# Designing a minibinder against a DUF3168 protein

The site on this DUF3168 domain-containing protein from Burkholderiales poses a problem of mixed chemistry. Across its strands and a neighbouring helix, greasy side chains lie among charged and polar groups. A binder must cover the former while replacing any hydrogen bonds to water that the latter lose.

Target sequence: MIEAIQARLRATVPALKLVGDAVGFQSAAERTPTVMPACYVITLGEKPSPNSLGNILIQQVQASIGVILVMRNLGDATGAKAQASIEALRGQVKDQIFGWVPKAGCEPLERGDSNLLAFRDGCVWWQDIYVTSFYDRSKQ

Starting binder, a helical protein of 70 residues: SLEDQLFESMVSMLKWQGLSDEDARKASRDAVELVRKYPRKEAHRIFSEKYPSVNPDVVFIVLFSAKGMQ

Predicted complex (target, then binder):
């Protein structure tokens, strides 16, 4: 599921110069990335609901995905307004994945919370959370 | 304040990872204390051991941003 979201963003949002995973995010958190704007798509968590149908074990699972954007010079947004602003970049990502089905059997992605994560070394780190659900069925 | 915003962001992320509001705020306060006591790598390791169900990387980017601002 994460891989599908990453691939879609690489294909459809050319403003993103890098689309990474949790390992890439860990490295970027330790050392500011040199390639920006960057996007990191990570699983924040999965929450299964208790649901037993007697003779079949099926659980609905809610998956929360963090879409983290990193870009430089938000303080200069007026002078370099264009599509490079964090608001414009968030919109381009949203246009591609909000309401999109990330994998067969998943609900379309919906919005969760949106938060500033950091302002550091002249860079802004912003997270938009997206949520989907799917059913998980015992193979037994 | 910016510090308050960053703390609330950390709480929000933990809630989306499955913690209750109360547990998310407790874990956030614990993480702040760890960063005061330990270098980043040690604080990250200790937090991960105490809260194995959460992704610590998003939390620690917020913490080191806040620490750098004093």
């Amino acid at each position: 599921m994460i891989e599908a979201i990453q691939a879609r963003l690489r294909a459809t949002v050319p403003a993103l110069k890098l689309v990474g995973d949790a390992v890439g995010f860990q490295s970027a958190a330790e050392r500011t990335p040199t390639v920006m704007p960057a996007c990191y798509v990570i699983t924040l968590g999965e929450k299964p609901s208790p649901n037993s149908l007697g003779n079949i074990l099926i659980q609905q699972v809610q998956a929360s995905i963090g879409v983290i954007l990193v870009m430089r010079n938000l303080g200069d947004a007026t002078g370099a307004k264009a599509q490079a602003s964090i608001e414009a970049l968030r919109g381009q990502v949203k246009d591609q994945i909000f309401g999109w089905v990330p994998k067969a059997g998943c609900e379309p992605l919906e919005r969760g919370d949106s938060n500033l994560l950091a302002f550091r070394d002249g860079c802004v780190w912003w997270q938009d959370i997206y949520v989907t659900s799917f059913y998980d069925r015992s193979k037994q | 304040s910016l510090e308050d915003q960053l703390f609330e962001s950390m709480v929000s992320m933990l809630k989306w990872q499955g913690l209750s509001d109360e547990d998310a705020r407790k874990a956030s306060r614990d993480a702040v204390e760890l960063v005061r006591k330990y270098p980043r790598k040690e604080a990250h390791r200790i937090f991960s051991e105490k809260y194995p169900s959460v992704n610590p990387d998003v939390v620690f980017i917020v913490l080191f941003s806040a620490k750098g601002m004093q």

Every structure and verdict on binding here comes from computation, not experiment. Each variant is built from the working design, the best so far, and replaces it only by outranking it. All mutations are in the binder.

## 1. Trp16Asn and Met69Ala

Trp16, in the binder's first helix, lies against target Gly112, Asp113, Ile129 and Val131 and hydrogen-bonds to Asp113 and Ser64. Binder Met69, in the tail, only grazes target Phe119.

The variant ranks lower, with no reliable placement on the target. Asparagine probably covers too little of the surface under the indole ring, though Ala69 may share the blame.

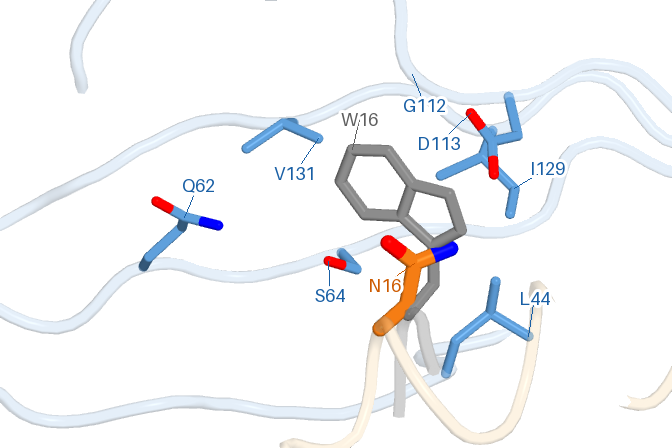
Trp16Asn near target Asp113, Ile129 and Val131, with the old side chain gray, the new one orange and target residues blue. Here and below, any dashes link polar atoms that lie close in one sampled model; a bond that most other predictions lack is treated as absent in the text.

## 2. Ser9Asn and Met10Ser

In the first helix, Ser9 touches target Asn115 and hydrogen-bonds to the Leu116 backbone. Met10 has no lasting target contact.

This pair ranks far higher and becomes the working design. Asn9 hydrogen-bonds to target Asn115, while Ser10 makes no steady contact. The binder also shifts: its Trp16 moves toward target Gly45 and Lys47, and its Met13 loses packing on Leu117 and Gln127. The amide pairing may favor this new seating, but neither mutation is tested alone.

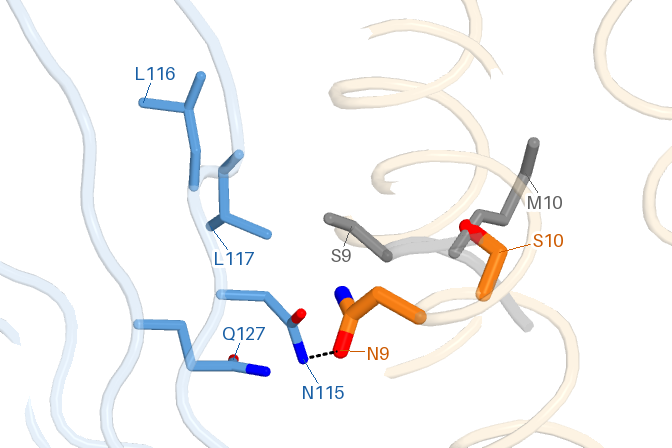
Ser9Asn and Met10Ser with target Asn115, Leu116, Leu117 and Gln127.

## 3. Gln5Arg, Met13Gln and Asp57Asn

In the first helix, Gln5 has no steady partner and Met13 now just brushes target Gln127. Asp57, in the fourth helix, rests on target Ile42.

The variant ranks better, and all three mutations carry forward. Arg5 packs against target Leu116, Gln13 hydrogen-bonds to Gln127 and touches Ile129, and Asn57 bonds to the Thr43 backbone. Amides can both donate and accept hydrogen bonds, which plausibly suits these polar partners.

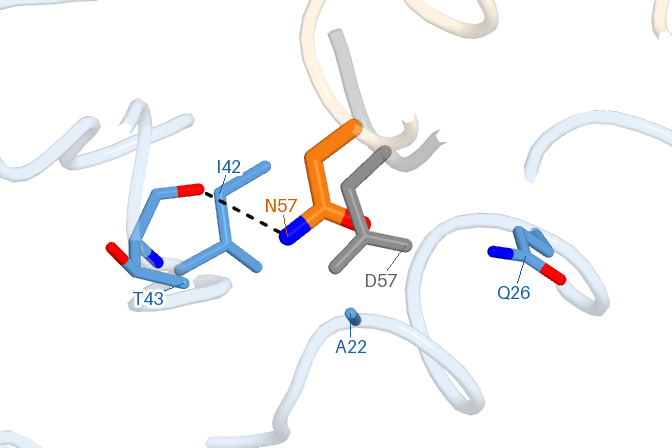
Asp57Asn with target Ala22, Gln26, Ile42 and Thr43.

## 4. Asn55Gln, Phe60Val, Phe64Leu and Ser65Pro

Asn55, in the loop before the fourth helix, touches target Leu44. Within that helix, Phe60 covers target Phe25, Gln26 and Ala29. Phe64 nestles among Phe25, Ala29, Leu117, Ala118, Arg120 and Trp125, and binder Ser65 bonds to the Leu117 backbone.

By the model, this variant is far less likely to bind, and no dependable complex emerges. Smaller side chains probably underfill the hydrophobic patch, and proline may distort the helix.

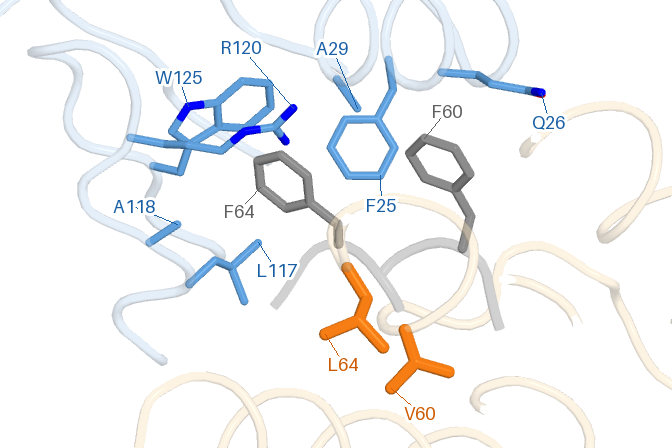
Phe64Leu and Phe60Val with target Phe25, Ala29, Leu117 and Trp125.

## 5. Trp16Arg and Asp30Leu

Trp16 now lies on target Gly45, Lys47, Gln62 and Ser64, its backbone bonded to Lys47. Asp30, in the binder's second helix, has no stable target contact.

The ranking falls steeply, and the binder's position becomes uncertain. Losing the ring's packing could matter, as could an effect of Leu30 on the binder's fold. This variant cannot separate the two.

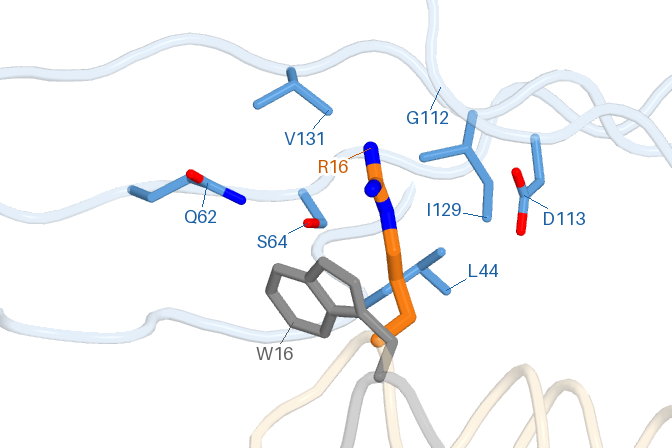
Trp16Arg near target Ser64, Asp113 and Ile129.

## 6. Trp16Ser, Val58Tyr and Ser65Val

Trp16 covers the area around target Lys47. In the binder's fourth helix, Val58 touches target Leu44 and Ser65 bonds to the Leu117 backbone.

Together the mutations rank far worse. Ser16 scarcely reaches target Lys47, Tyr58 stays on Leu44, and Val65 touches Leu117 without a hydrogen bond. The lost coverage and lost bond are plausible costs.

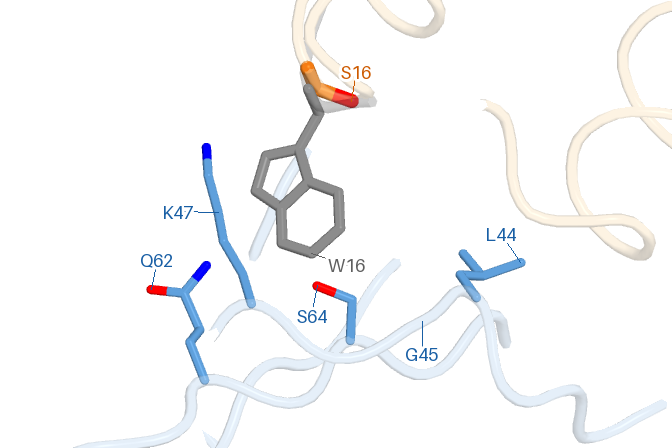
Trp16Ser with target Gly45, Lys47, Gln62 and Ser64.

## 7. Leu6Phe, Asn55Gln and Phe64Tyr

Leu6, in the first helix, packs against target Leu116 and Leu117. Binder Asn55 touches target Leu44, and Phe64 fills the patch around Phe25 and Trp125.

The variant ranks much lower. The binder shifts, leaving Phe6 and Tyr64 without steady contacts and Gln55 only skimming target Ala22 and Ile42. The tyrosine hydroxyl may be hard to bury here, although either accompanying mutation could also displace the binder.

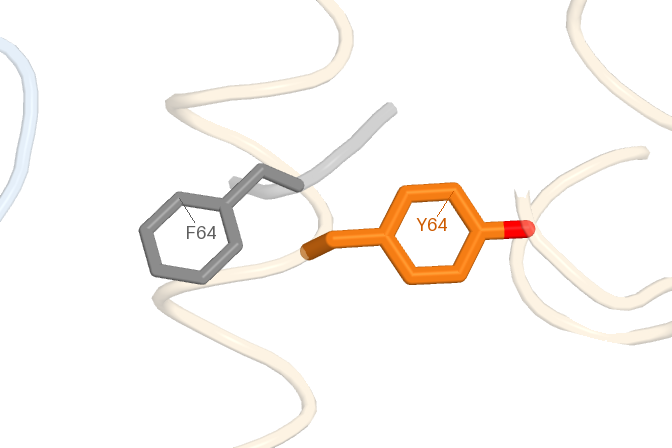
Phe64Tyr with the old binder overlaid on the new pose, where no target residue is near enough to draw.

## 8. Trp16Asn, Phe60Trp, Ser65Asp and Lys67Glu

Trp16 lies by target Lys47, Phe60 covers Phe25, and Ser65 bonds to the Leu117 backbone. Lys67, in the binder's fourth helix, hardly meets target Arg120.

Binding is predicted to be much less likely, with no trustworthy arrangement of the two chains. Trp60 may crowd the target helix, and Asp65 would put a charge beside a leucine.

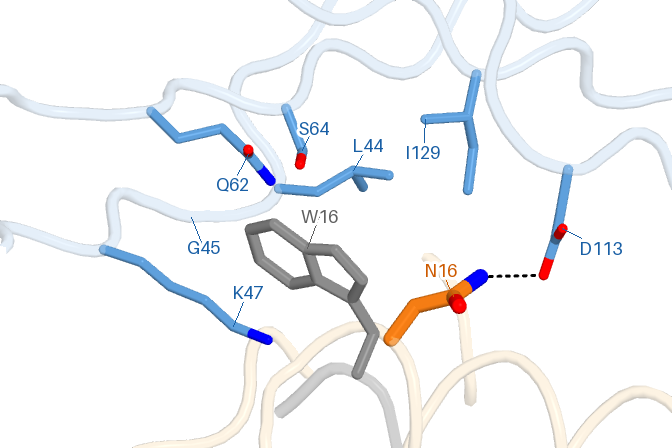
Trp16Asn with target Gly45, Lys47, Ser64 and Asp113.

## 9. Ser12Arg, Trp16Asp, Arg40His and Phe64Met

In the first helix, Ser12 hydrogen-bonds to target Asp113 and Trp16 packs by Lys47. Arg40, in the third helix, forms a salt bridge with target Glu30, while Phe64 occupies the hydrophobic patch.

This combination ranks far lower and yields no convincing pose. Asp16 might repel target Asp113, and mostly uncharged histidine is a poor substitute in a salt bridge.

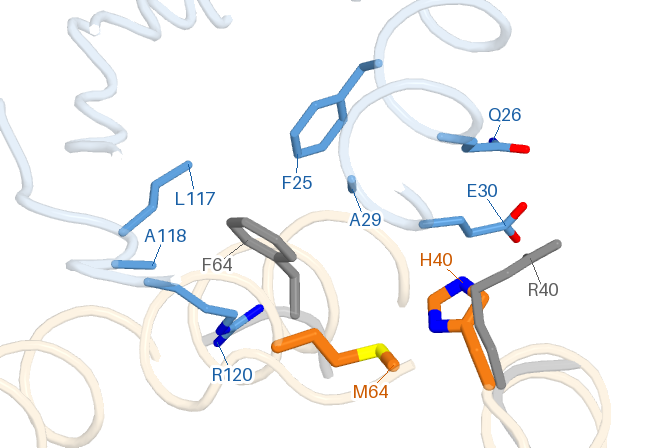
Phe64Met and Arg40His overlaid on the earlier design's pose, with target Phe25, Glu30, Leu117 and Arg120.

## 10. Trp16Arg, Ser28Val, Ser65Tyr and Gly68Asp

Trp16 rests around target Lys47, and Ser28, in the second helix, has no steady partner. In the fourth helix, Ser65 bonds to the target's Leu117 backbone and Gly68 only grazes Arg120.

The variant ranks higher and becomes the working design. Arg16 forms a salt bridge with target Asp113 and packs on Ile129, while Asp68 pairs with Arg120. Tyr65 covers Leu117 and bonds to the Leu116 backbone. Val28 makes no lasting contact.

Complementary charges probably help. Yet Trp16Arg also appears in the much lower-ranked variant 5, so the accompanying mutations matter.

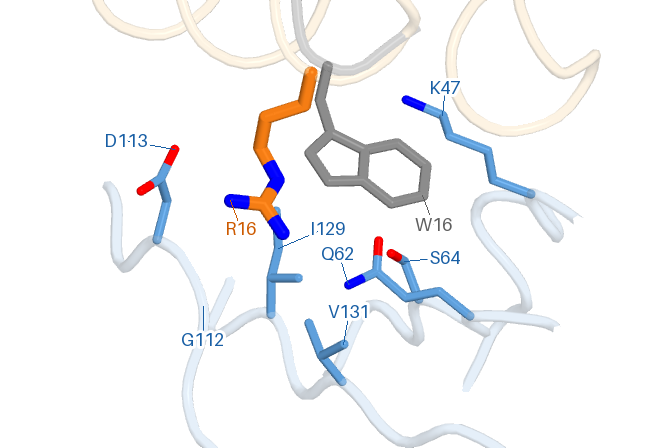
Trp16Arg with target Lys47, Asp113, Ile129 and Val131.

## 11. Arg16Gln and Gln17Trp

Arg16 pairs with target Asp113 and touches Ile129. Its helix neighbour Gln17 bonds to the target's Leu44 backbone.

The ranking is essentially unchanged, so the working design stays. Gln16 hydrogen-bonds to target Asp113 and, through its backbone, to Lys47. Trp17 spreads across Leu44 to Lys47 and onto Ser64. The added packing may offset the lost salt bridge.

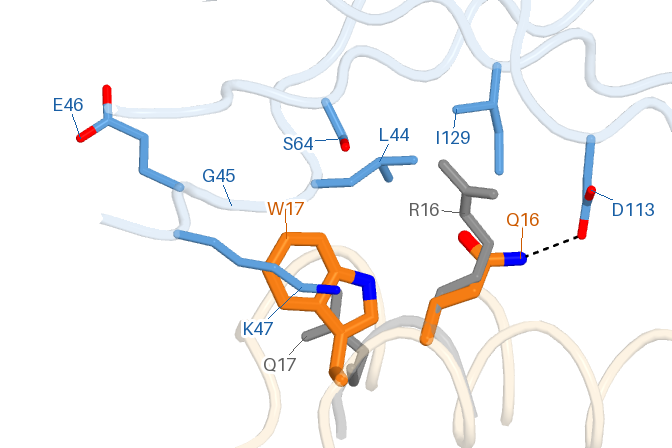
Arg16Gln and Gln17Trp with target Leu44, Lys47, Ser64 and Asp113.

## 12. Leu2Ile and Asn57Val

Leu2, at the start of the first helix, touches target Phe119. Binder Asn57 bonds to the target's Thr43 backbone.

Modest as they look, these mutations rank far worse and leave the pose unresolved. Valine's side chain cannot hydrogen-bond, and both new residues branch at the β-carbon, which may strain their helices.

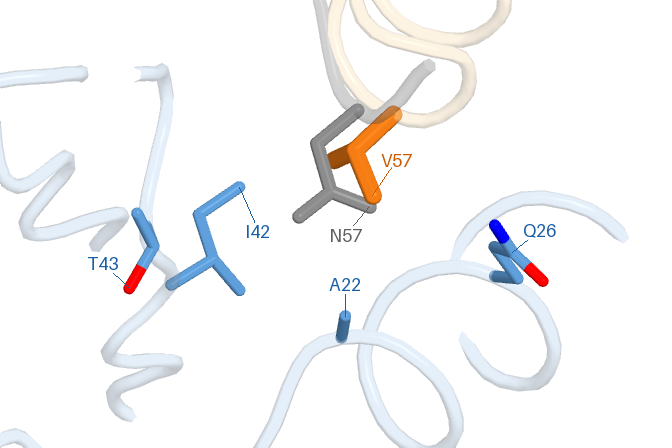
Asn57Val with target Ala22, Gln26, Ile42 and Thr43.

## 13. Arg40His and Phe64Met

Arg40 pairs with target Glu30, and Phe64 sits among Phe25, Leu117, Trp125 and their neighbours.

The pair ranks much lower, this time without the other mutations of variant 9. His40 has no steady partner. Met64 keeps target Phe25 and Trp125 but loses Leu117, Ala118 and the backbone bond to Arg120. Both the missing charge and the poorer filling probably contribute.

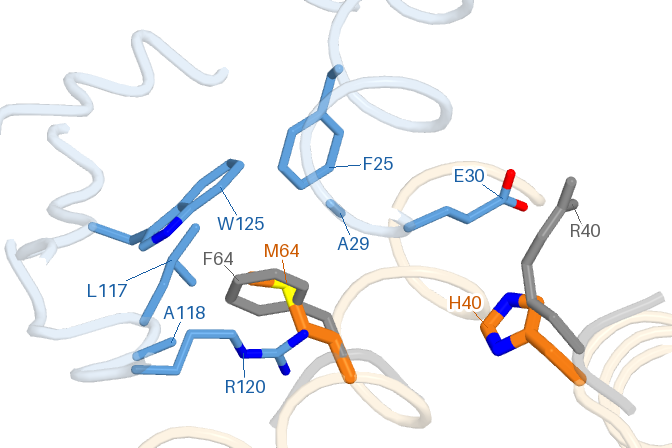
Phe64Met and Arg40His with target Phe25, Glu30, Leu117 and Trp125.

## 14. Gln17His, Asn55Ser, Phe60Ile and Ile61Trp

Gln17 bonds to the target's Leu44 backbone, and Asn55 touches Leu44 and Gly45. Binder Phe60 and Ile61 both meet target Phe25, with Ile61 also reaching Ile68.

The model rates binding far less likely and finds no secure placement. Tryptophan may be too bulky at position 61, while Ile60 gives up a broad aromatic face.

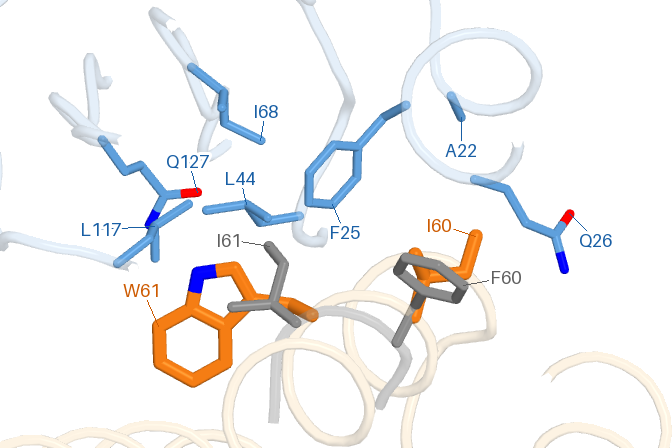
Ile61Trp and Phe60Ile with target Phe25, Gln26, Ile68 and Leu117.

## 15. Asn55Thr and Lys67Tyr

Asn55 lies on target Leu44 and Gly45, and Lys67 barely reaches Arg120.

A large drop in rank follows. Thr55 gains a bond to the target's Leu44 backbone, and Tyr67 remains peripheral. Elsewhere, binder Arg40 loses its salt bridge, and Arg5 and Tyr65 lose packing on target leucines. These distant losses may matter, but local contacts do not explain them.

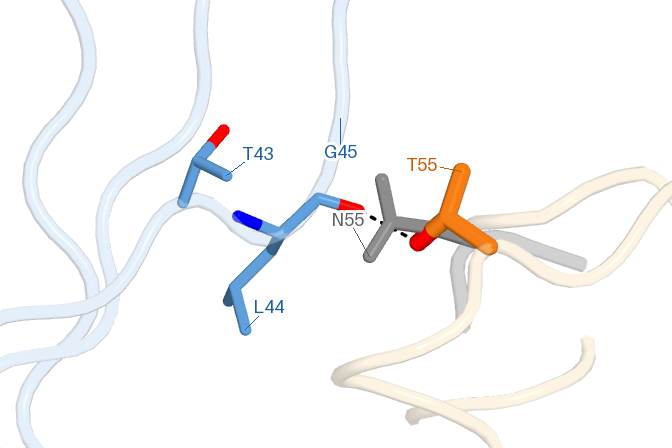
Asn55Thr with target Thr43, Leu44 and Gly45.

## 16. Leu6Ile, Gln13Asn, Asn55Tyr and Tyr65Ile

Leu6 packs on target Leu116 and Leu117, Gln13 bonds to Gln127, and Asn55 touches Leu44 and Gly45. Binder Tyr65 covers Leu117 and bonds to the Leu116 backbone.

The variant ranks far below the working design. Asn13 keeps its bond and Tyr55 extends to target Thr43, but Ile6 loosens and Ile65 loses the backbone bond. A weaker hold on the target's leucine pair is a plausible cause.

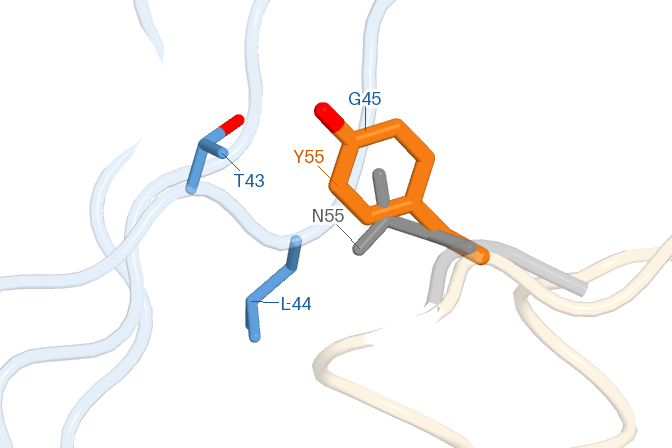
Asn55Tyr with target Thr43, Leu44 and Gly45.

## 17. Leu6Phe, Gln13Trp, Phe60Leu and Asp68Asn

Leu6 touches target Leu116 and Leu117, and Gln13 bonds to Gln127. Binder Phe60 covers target Phe25, Gln26 and Ala29, while Asp68 pairs with Arg120.

These mutations rank much worse. Phe6 keeps only target Leu117, Trp13 trades its hydrogen bond for packing on Leu44 and Ile129, and Leu60 exchanges Ala29 for Ala22. Asn68 holds Arg120 by a hydrogen bond alone. Binder Leu2, Arg5 and Asn9 also lose packing, suggesting a poorly seated first helix.

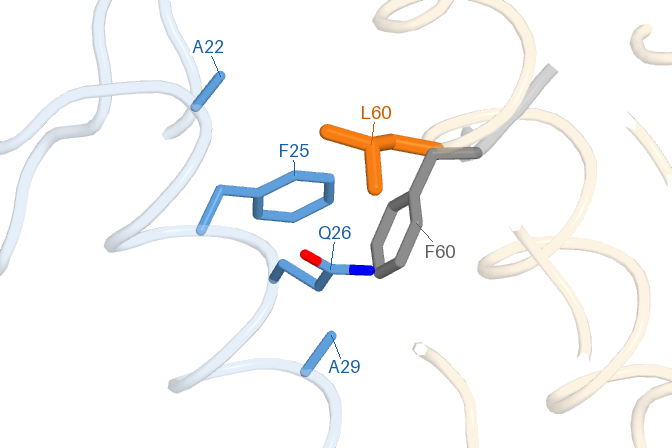
Phe60Leu with target Ala22, Phe25, Gln26 and Ala29.

## What the predictions favor

The best design is variant 10, which ranks far above the start and has a confidently predicted interface. It carries Gln5Arg, Ser9Asn, Met10Ser, Met13Gln, Trp16Arg, Ser28Val, Asp57Asn, Ser65Tyr and Gly68Asp.

Final sequence: SLEDRLFENSVSQLKRQGLSDEDARKAVRDAVELVRKYPRKEAHRIFSEKYPSVNPNVVFIVLFYAKDMQ

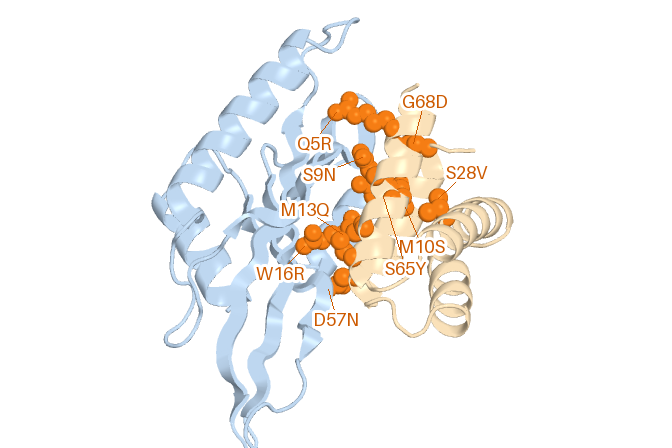
The final complex, with the target pale blue, the binder pale orange and side chains that differ from the start as orange spheres.

Because mutations come in groups, preferences at single positions remain inferences. The predictions favor a closely fitted hydrophobic centre: binder Phe60, Ile61 and Phe64 around target Phe25, and Leu6 against Leu116 and Leu117.

Around it, they favor matched polar groups. Binder amides at 9 and 13 meet target Asn115 and Gln127, while Asn57 and Tyr65 bond to the target backbone. Binder Arg16, Arg40 and Asp68 complement target Asp113, Glu30 and Arg120. Position 16 has some latitude, since glutamine serves about as well when paired with Trp17.

The changes to avoid are those found only in lower-ranked variants: short side chains at 16, a branched nonpolar residue at 57 or 65, histidine at 40, and the replacements tried for Leu6, Asn55, Phe60 and Phe64, even the conservative ones.